The target was UPF0201 protein CSUB_C1074 from Caldiarchaeum subterraneum.

Target sequence: MNLSATVTAPVNFTEDEEKVAKALLNIFPKAVLIQKGDGKVVAHVEGTAGFEKLRMIIRSRRIRNTVRALLNKGLRDNTVTFYLNKQAASVGKVSFFEEGEVMALGPITVVVETDEPKKFIEWLTE

Starting nanobody, numbered sequentially: QVQLQESGGGLVQAGGSLRLSCAASGSTLRFKIVGWYRQAPGKEREFVAGIISGDYTKYADSVKGRFTISRDNAKNTVYLQMNSLKPEDTAVYYCAVPNPRSRYLDSPEADDYYYWGQGTQVTVSS

Predicted structure:
């Protein structure tokens, strides 16, 4: 399954850029850091290997059905968009937000591009 | 495994423009990071520009506003449009795809972490 993702998190004035980057890498340990600066951290995730840790966390927390529904809501054409809690990620935990929810420090935004979006959602939440 | 071929280099007067092409075979560039790097004689290889999923781009400070990276997925090709060229831009230009063990787009320190093209010479005369 061919896919990639852009993972972005804002770095607010009161936040430590390296800690925000570490929060991203806690959930996506194989991500490549593209940018740290200009008020954000941007990373790239390639392939299903880059999602293995997220998949295991979803499985271990027994939240697969809830996550599947949320990912399907974020599906548009060949893109799946979802949002993670940055503070939870800083301690290696996963908490999802719906689009438009107010978050004081902003979310980790994950934009997945793939030619098989429904297969990706099924695989991630299996 | 991806194979990369650069083209479009040459001799140009200062202030002129060139467009470099990076054509890929063996794998699609659509889901990959692709970077342009350059090496002037007697200097270390340095990052120039990169592109990832969602057409997110990054530029070295020395080329911002003058160079534009873009992608044509139908042709499996990444371009570097170089405008307002300066003698300091004279170098061999390489396109590269970081492998999953690469940590940072702008730090191509080990060949084991990148798939490289053979390079194309750009010479800017005063």
């Amino acid at each position: 399954m061919n896919l990639s993702a852009t993972v972005t998190a804002p770095v607010n004035f009161t936040e430590d850029e390296e800690k925000v980057a570490k929060a991203l890498l806690n959930i996506f340990p194989k991500a490549v850091l593209i940018q740290k600066g200009d008020g954000k951290v941007v990373a790239h995730v390639e392939g299903t290997a880059g999602f293995e840790k997220l998949r295991m966390i979803i499985r271990s927390r027994r939240i697969r059905n809830t996550v599947r529904a949320l990912l399907n809501k974020g599906l548009r054409d060949n893109t799946v968009t979802f949002y993670l809690n940055k503070q939870a990620a800083s301690v290696g935990k996963v908490s999802f937000f719906e689009e438009g929810e107010v978050m004081a420090l902003g979310p980790i935004t994950v934009v997945v591009e793939t030619d098989e979006p429904k297969k990706f959602i099924e695989w991630l939440t299996e | 495994q991806v194979q990369l071929q650069e083209s479009g280099g040459g001799l140009v007067q200062a202030g002129g423009s060139l467009r470099l092409s990076c054509a890929a075979s063996g794998s699609t560039l659509r889901f990959k990071i692709v970077g342009w790097y350059r090496q002037a004689p007697g200097k270390e290889r340095e990052f120039v520009a990169g592109i990832i999923s969602g057409d997110y781009t990054k530029y070295a400070d020395s080329v911002k506003g003058r160079f534009t990276i873009s992608r044509d997925n139908a042709k499996n090709t990444v371009y570097l449009q170089m405008n307002s060229l300066k003698p300091e831009d004279t170098a061999v230009y390489y396109c590269a795809v970081p492998n999953p063990r690469s940590r940072y787009l702008d730090s191509p320190e080990a060949d084991d972490y990148y798939y490289w093209g053979q390079g194309t010479q750009v010479t800017v005369s005063s």

All structures and binding outcomes were computed, and none was checked by experiment.

## Mutant 1

The binder received p.Arg30His and p.Ile33Val in CDR1. Arg30 had only grazed the target, while Ile33 rested against target Val32, Ile34 and His44. The mutant underperformed the starting design by a wide margin in silico. It could not be placed reliably, so no contacts explained the loss.

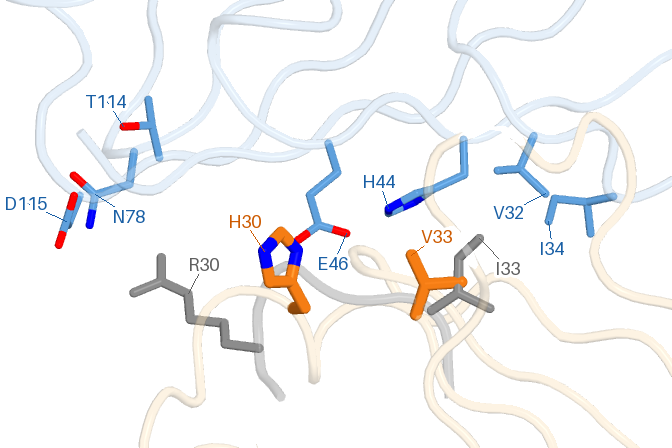
Mutations p.Ile33Val and p.Arg30His overlaid on the earlier pose, old side chains gray and new ones orange, with target residues including Val32, His44 and Asp115 in blue. Throughout, dashed lines are the polar contacts of just the one model drawn; a bond that most other predictions lack is treated as absent in the text.

## Mutant 2

Mutations p.Tyr56Arg and p.Ser102Leu replaced a CDR2 tyrosine that lay on target Ile34 and Val42 and hydrogen-bonded to Gln35, and a CDR3 serine that brushed target Val32. Predicted binding was much weaker. No dependable pose emerged, possibly because arginine suited that hydrophobic patch poorly or leucine needed too much room.

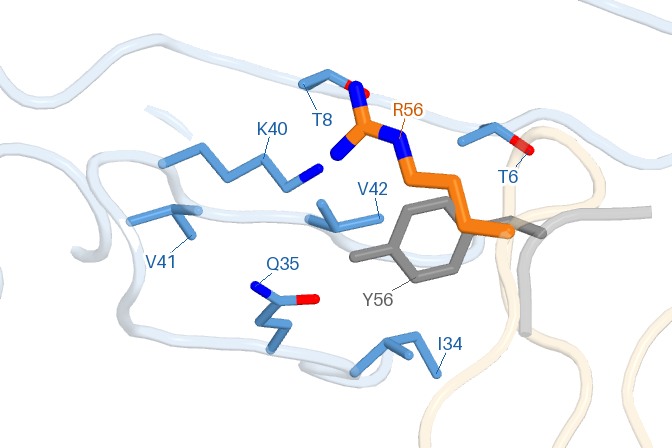
Mutation p.Tyr56Arg overlaid on the earlier pose, near target Ile34, Gln35 and Val42.

## Mutant 3

Next came p.Ile33Leu, at the contact with target Val32, Ile34 and His44, and p.Ser102Gly, beside target Val32. This mutant came out ahead in the prediction and became the running best. Leu33 touched target Val32 and His44, adding a backbone hydrogen bond to the latter, and Gly102 bonded backbone to backbone with target Ala31. Either mutation may have let the main chains fit more closely.

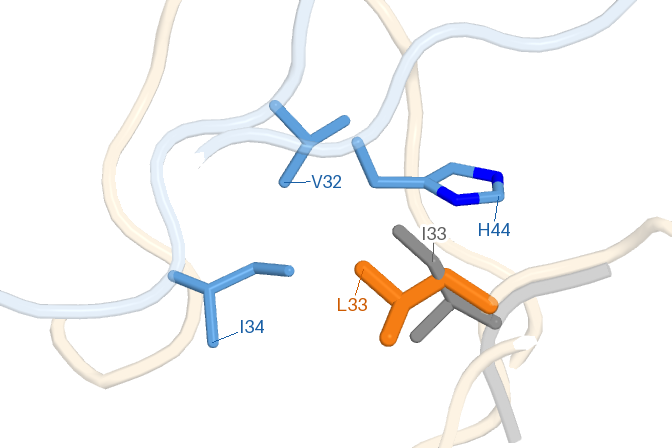
Mutation p.Ile33Leu with target Val32, Ile34 and His44.

## Mutant 4

The same positions took p.Leu33Tyr and p.Gly102Asp, replacing the leucine on target Val32 and His44 and the glycine bonded to target Ala31. The pair fell far behind the running best in the prediction. There was no trustworthy pose, and either larger side chain might have obstructed the backbone contacts.

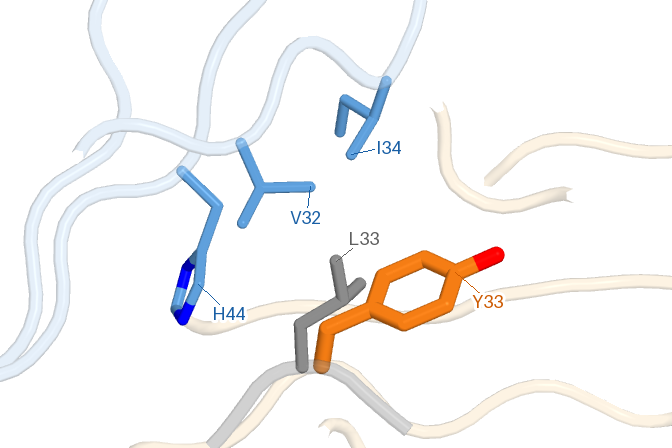
Mutation p.Leu33Tyr with target Val32, Ile34 and His44.

## Mutant 5

In CDR3, p.Pro100Ser and p.Arg103Gly changed a proline lying against target Lys30 and an arginine whose backbone paired with target Leu33. Predicted binding was essentially unchanged, and the running best stayed. Gly103 kept the pairing, which apparently needed no side chain. Ser100 only skimmed the target, and binder Gly102 lost its bond to target Ala31.

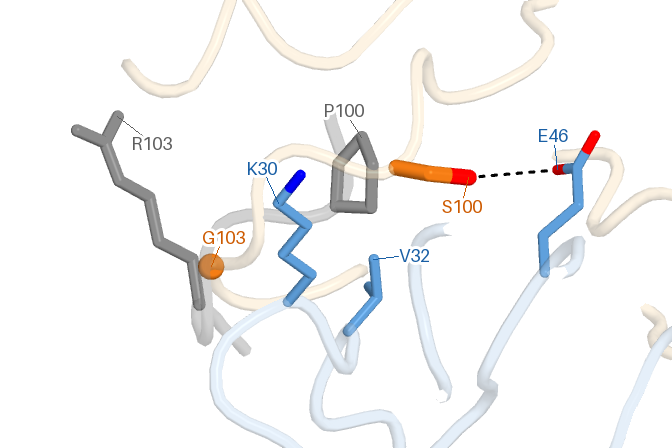
Mutations p.Arg103Gly and p.Pro100Ser with target Lys30, Val32 and Glu46.

## Mutant 6

This mutant combined p.Phe31Leu in CDR1 with p.Gly54His in CDR2. Phe31 had covered target Asn2, Leu3, Ser4 and Thr114, and Gly54 had made a backbone hydrogen bond to target Glu113. In silico, the combination underperformed heavily. No credible pose was found; a smaller contact surface at 31 or crowding at 54 could have been responsible.

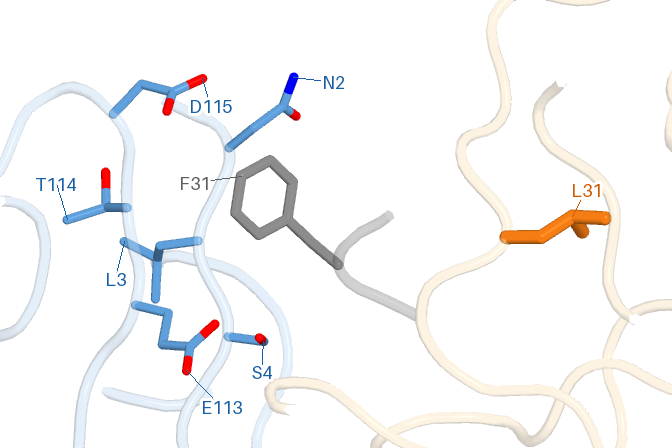
Mutation p.Phe31Leu overlaid on the earlier pose, near target Asn2, Leu3, Ser4 and Thr114.

## Mutant 7

Mutations p.Lys32Tyr and p.Gly102Phe replaced the binder's salt-bridge partner for target Glu46 and its glycine beside target Ala31. Much weaker binding was predicted. The binder's placement was uncertain, but tyrosine could not have supplied the positive charge, and phenylalanine may have crowded CDR3.

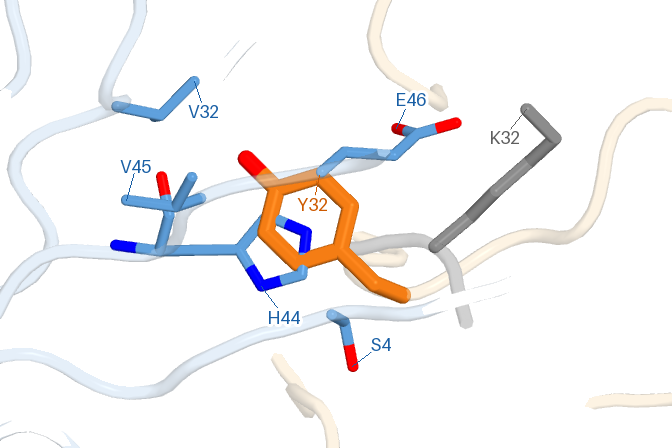
Mutation p.Lys32Tyr overlaid on the earlier pose, near target His44 and Glu46.

## Mutant 8

The binder took p.Ser53Asn and p.Tyr104Asp. Ser53 in CDR2 had hydrogen-bonded to target Ser4, and Tyr104 in CDR3 had leaned on target Leu33 and Lys36. The prediction put this mutant behind. Asn53 bonded to target Ser4 and Thr6, but Asp104 hardly reached the target, and binder Leu33 lost its bond to target His44. Those losses plausibly outweighed the polar gain.

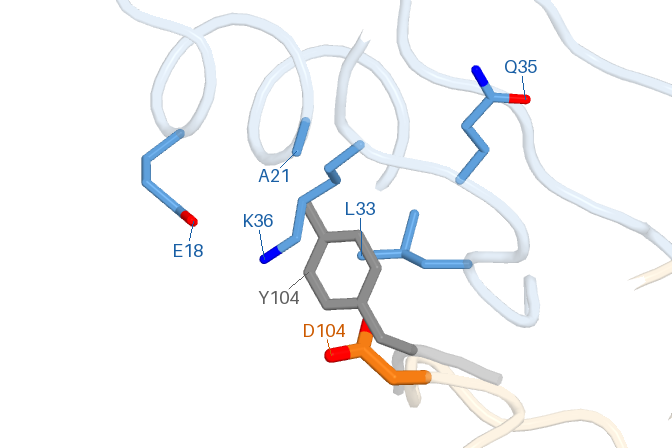
Mutation p.Tyr104Asp with target Leu33 and Lys36.

## Mutant 9

Mutations p.Lys32Arg and p.Lys58Phe altered the CDR1 lysine paired with target Glu46 and the CDR2 lysine resting on target Ile34. The mutant outperformed the running best in silico, and both mutations were kept. Arg32 preserved the salt bridge and Phe58 stayed on Ile34, while binder Leu33 and Ser53 gained hydrogen bonds to target Glu46 and Thr6, respectively. Arginine's reach, a more hydrophobic partner for Ile34, or both may have helped.

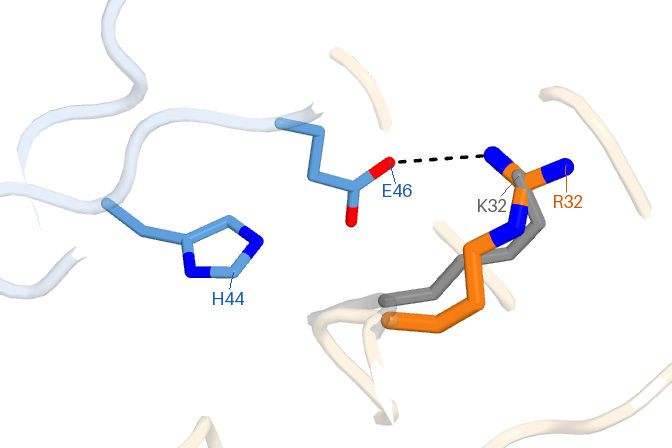
Mutation p.Lys32Arg with target His44 and Glu46.

## Mutant 10

Aromatic rings entered through p.Ser53Phe and p.Arg103Tyr. Ser53 had bonded to target Ser4 and Thr6 and touched Glu113; Arg103 had paired with the target Leu33 backbone. Predicted binding was far weaker. The binder shifted, Phe53 lay along target Ser4 to Thr6 and Glu113 without hydrogen bonds, and Tyr103 lost the backbone pairing. Either ring may have been too bulky.

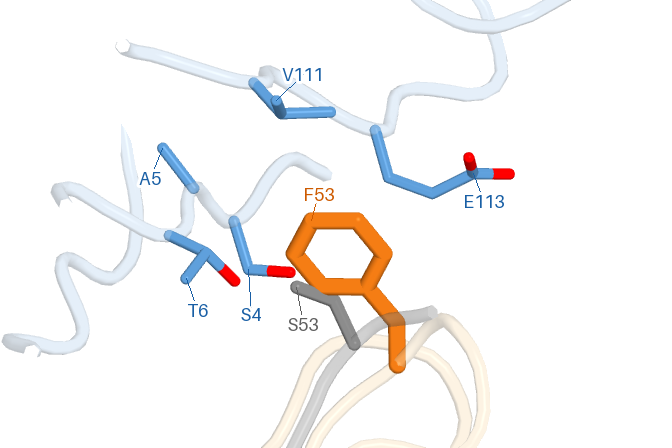
Mutation p.Ser53Phe with target Ser4, Ala5, Thr6 and Glu113.

## Mutant 11

On its own, p.Ile52Ala shortened a CDR2 side chain that had contacted target Thr6, Ile34 and His44. It came out far ahead in the prediction and was carried forward. Ala52 touched only His44, while neighbouring Ser53 settled against target Ser4 and Ala5, exchanging its Thr6 hydrogen bond for one to the Ala5 backbone. Binder Gly54 lost its bond to target Glu113. The isoleucine had probably held the loop away from the target strand despite its own contacts.

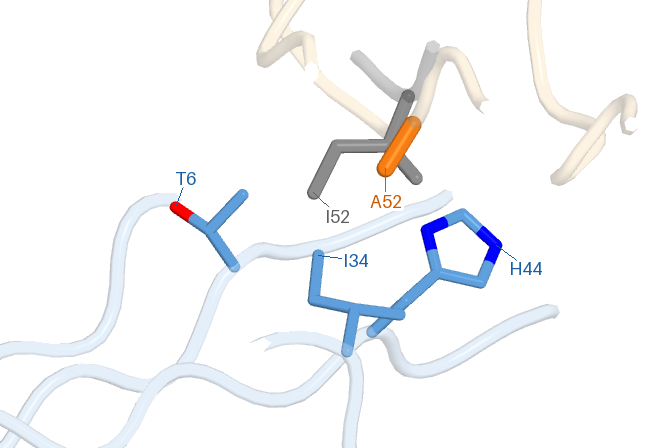
Mutation p.Ile52Ala with target Thr6, Ile34 and His44.

## Mutant 12

Here p.Leu33Tyr accompanied p.Gly54Ile. Binder Leu33 had touched target Val32, Ile34 and His44, with backbone bonds to His44 and Glu46; Gly54 had grazed target Glu113. The mutant greatly underperformed in silico. In a displaced pose, Tyr33 lost Val32 and Glu46, and although Ile54 reached target Val111 and Glu113, binder Ala52 and Ser53 lost contacts with target His44. Added bulk seemed to have disrupted the close fit.

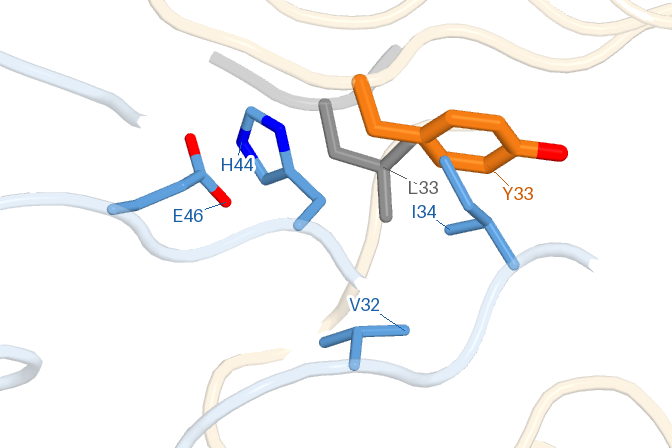
Mutation p.Leu33Tyr with target Val32, Ile34, His44 and Glu46.

## Mutant 13

CDR2 received p.Ser53Pro and p.Phe58Asp. Ser53 had hydrogen-bonded to target Ser4, Ala5 and His44, and Phe58 had covered target Ile34. The prediction left the pair far behind. Pro53 merely rested on His44, Asp58 scarcely met Ile34, and binder Leu33 lost its backbone bonds. Proline's lack of hydrogen-bond donors and a charge beside a hydrophobic residue were both likely costs.

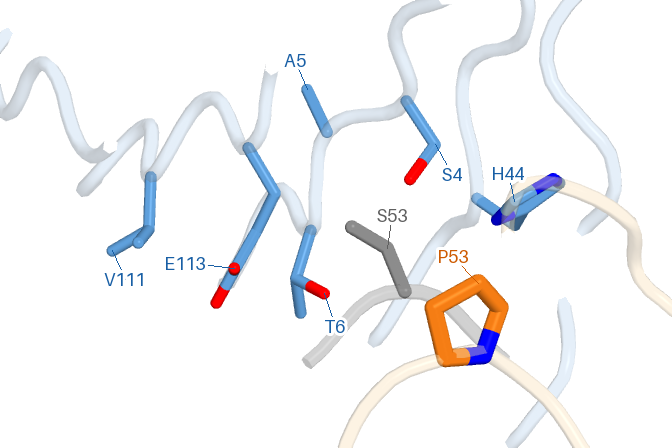
Mutation p.Ser53Pro with target Ser4, Ala5 and His44.

## Mutant 14

Mutations p.Phe58Ile and p.Pro100Ser replaced the ring on target Ile34 and a proline by then without lasting target contact. Predicted binding was stronger, and this became the running best. Ile58 still met Ile34, and Ser100 remained unengaged. Binder Tyr56 gained a hydrogen bond to target Lys40, while binder Arg103 bonded to the target Pro29 backbone and lay against Lys30. Either mutation might have adjusted the loops, though their own contacts did not explain the gain.

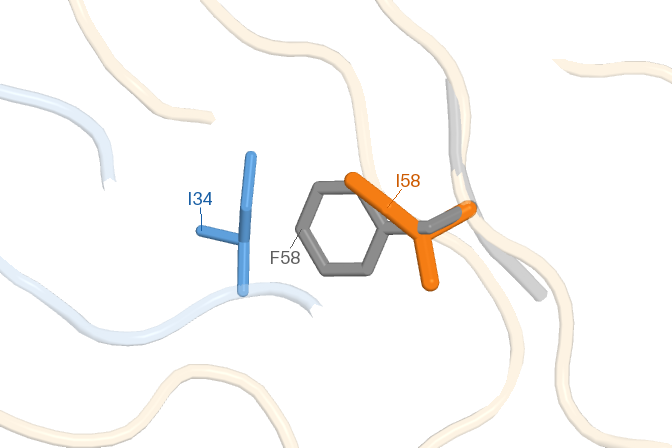
Mutation p.Phe58Ile with target Ile34.

## Mutant 15

The single mutation p.Arg103Phe removed the arginine that engaged target Pro29, Lys30 and Leu33. It underperformed markedly in silico. Phe103 retained only the backbone pairing with Leu33. Glycine had been tolerated in mutant 5, when the Pro29 and Lys30 contacts were absent, so losing them or accommodating a ring probably caused the drop.

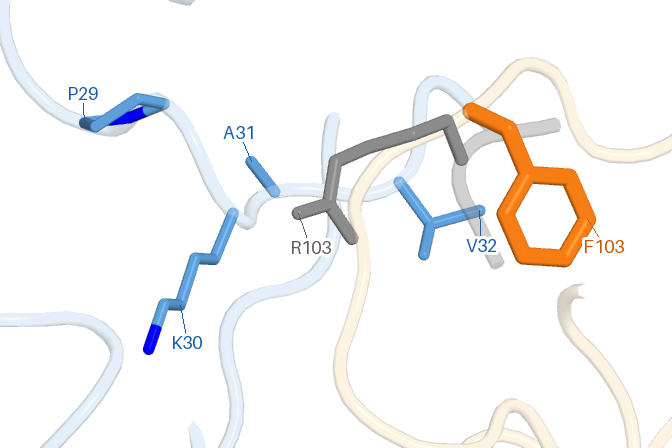
Mutation p.Arg103Phe with target Pro29, Lys30 and Ala31.

## What the predictions favored

Mutant 14 was the overall best, far ahead of the start in the prediction. It carried p.Lys32Arg, p.Ile33Leu, p.Ile52Ala, p.Lys58Ile, p.Pro100Ser and p.Ser102Gly.

Final sequence: QVQLQESGGGLVQAGGSLRLSCAASGSTLRFRLVGWYRQAPGKEREFVAGIASGDYTIYADSVKGRFTISRDNAKNTVYLQMNSLKPEDTAVYYCAVPNSRGRYLDSPEADDYYYWGQGTQVTVSS

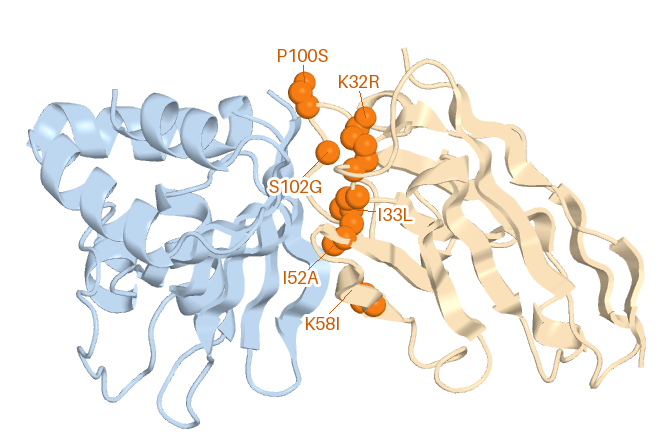
The final complex, with the target pale blue, the binder pale orange and side chains differing from the start as orange spheres.

The predictions favored a binder lying close to the target's strands. In CDR1, that meant aromatic Phe31 over target Asn2 to Ser4, a positive residue at 32 facing target Glu46, and leucine at 33 on target Val32, Ile34 and His44. In CDR2, they favored small Ala52, the clearest individual gain, beside a Ser53 that hydrogen-bonded to target Ser4, Ala5 and His44. Binder Tyr56, Ile58 and Leu105 gave target Ile34 hydrophobic cover. In CDR3, the preferred design had glycine at 102, arginine at 103 reaching target Pro29 and Lys30, and tyrosine at 104 on target Leu33, whose backbone paired with binder 103 and 105.

The predictions disfavored phenylalanine at binder position 103. Less certainly, since these mutations came in pairs, they also argued against bulky replacements at 33, 53, 54 and 102, proline at 53, aspartate at 58 or 104, and losing the charge at 32 or the rings at 31 and 56.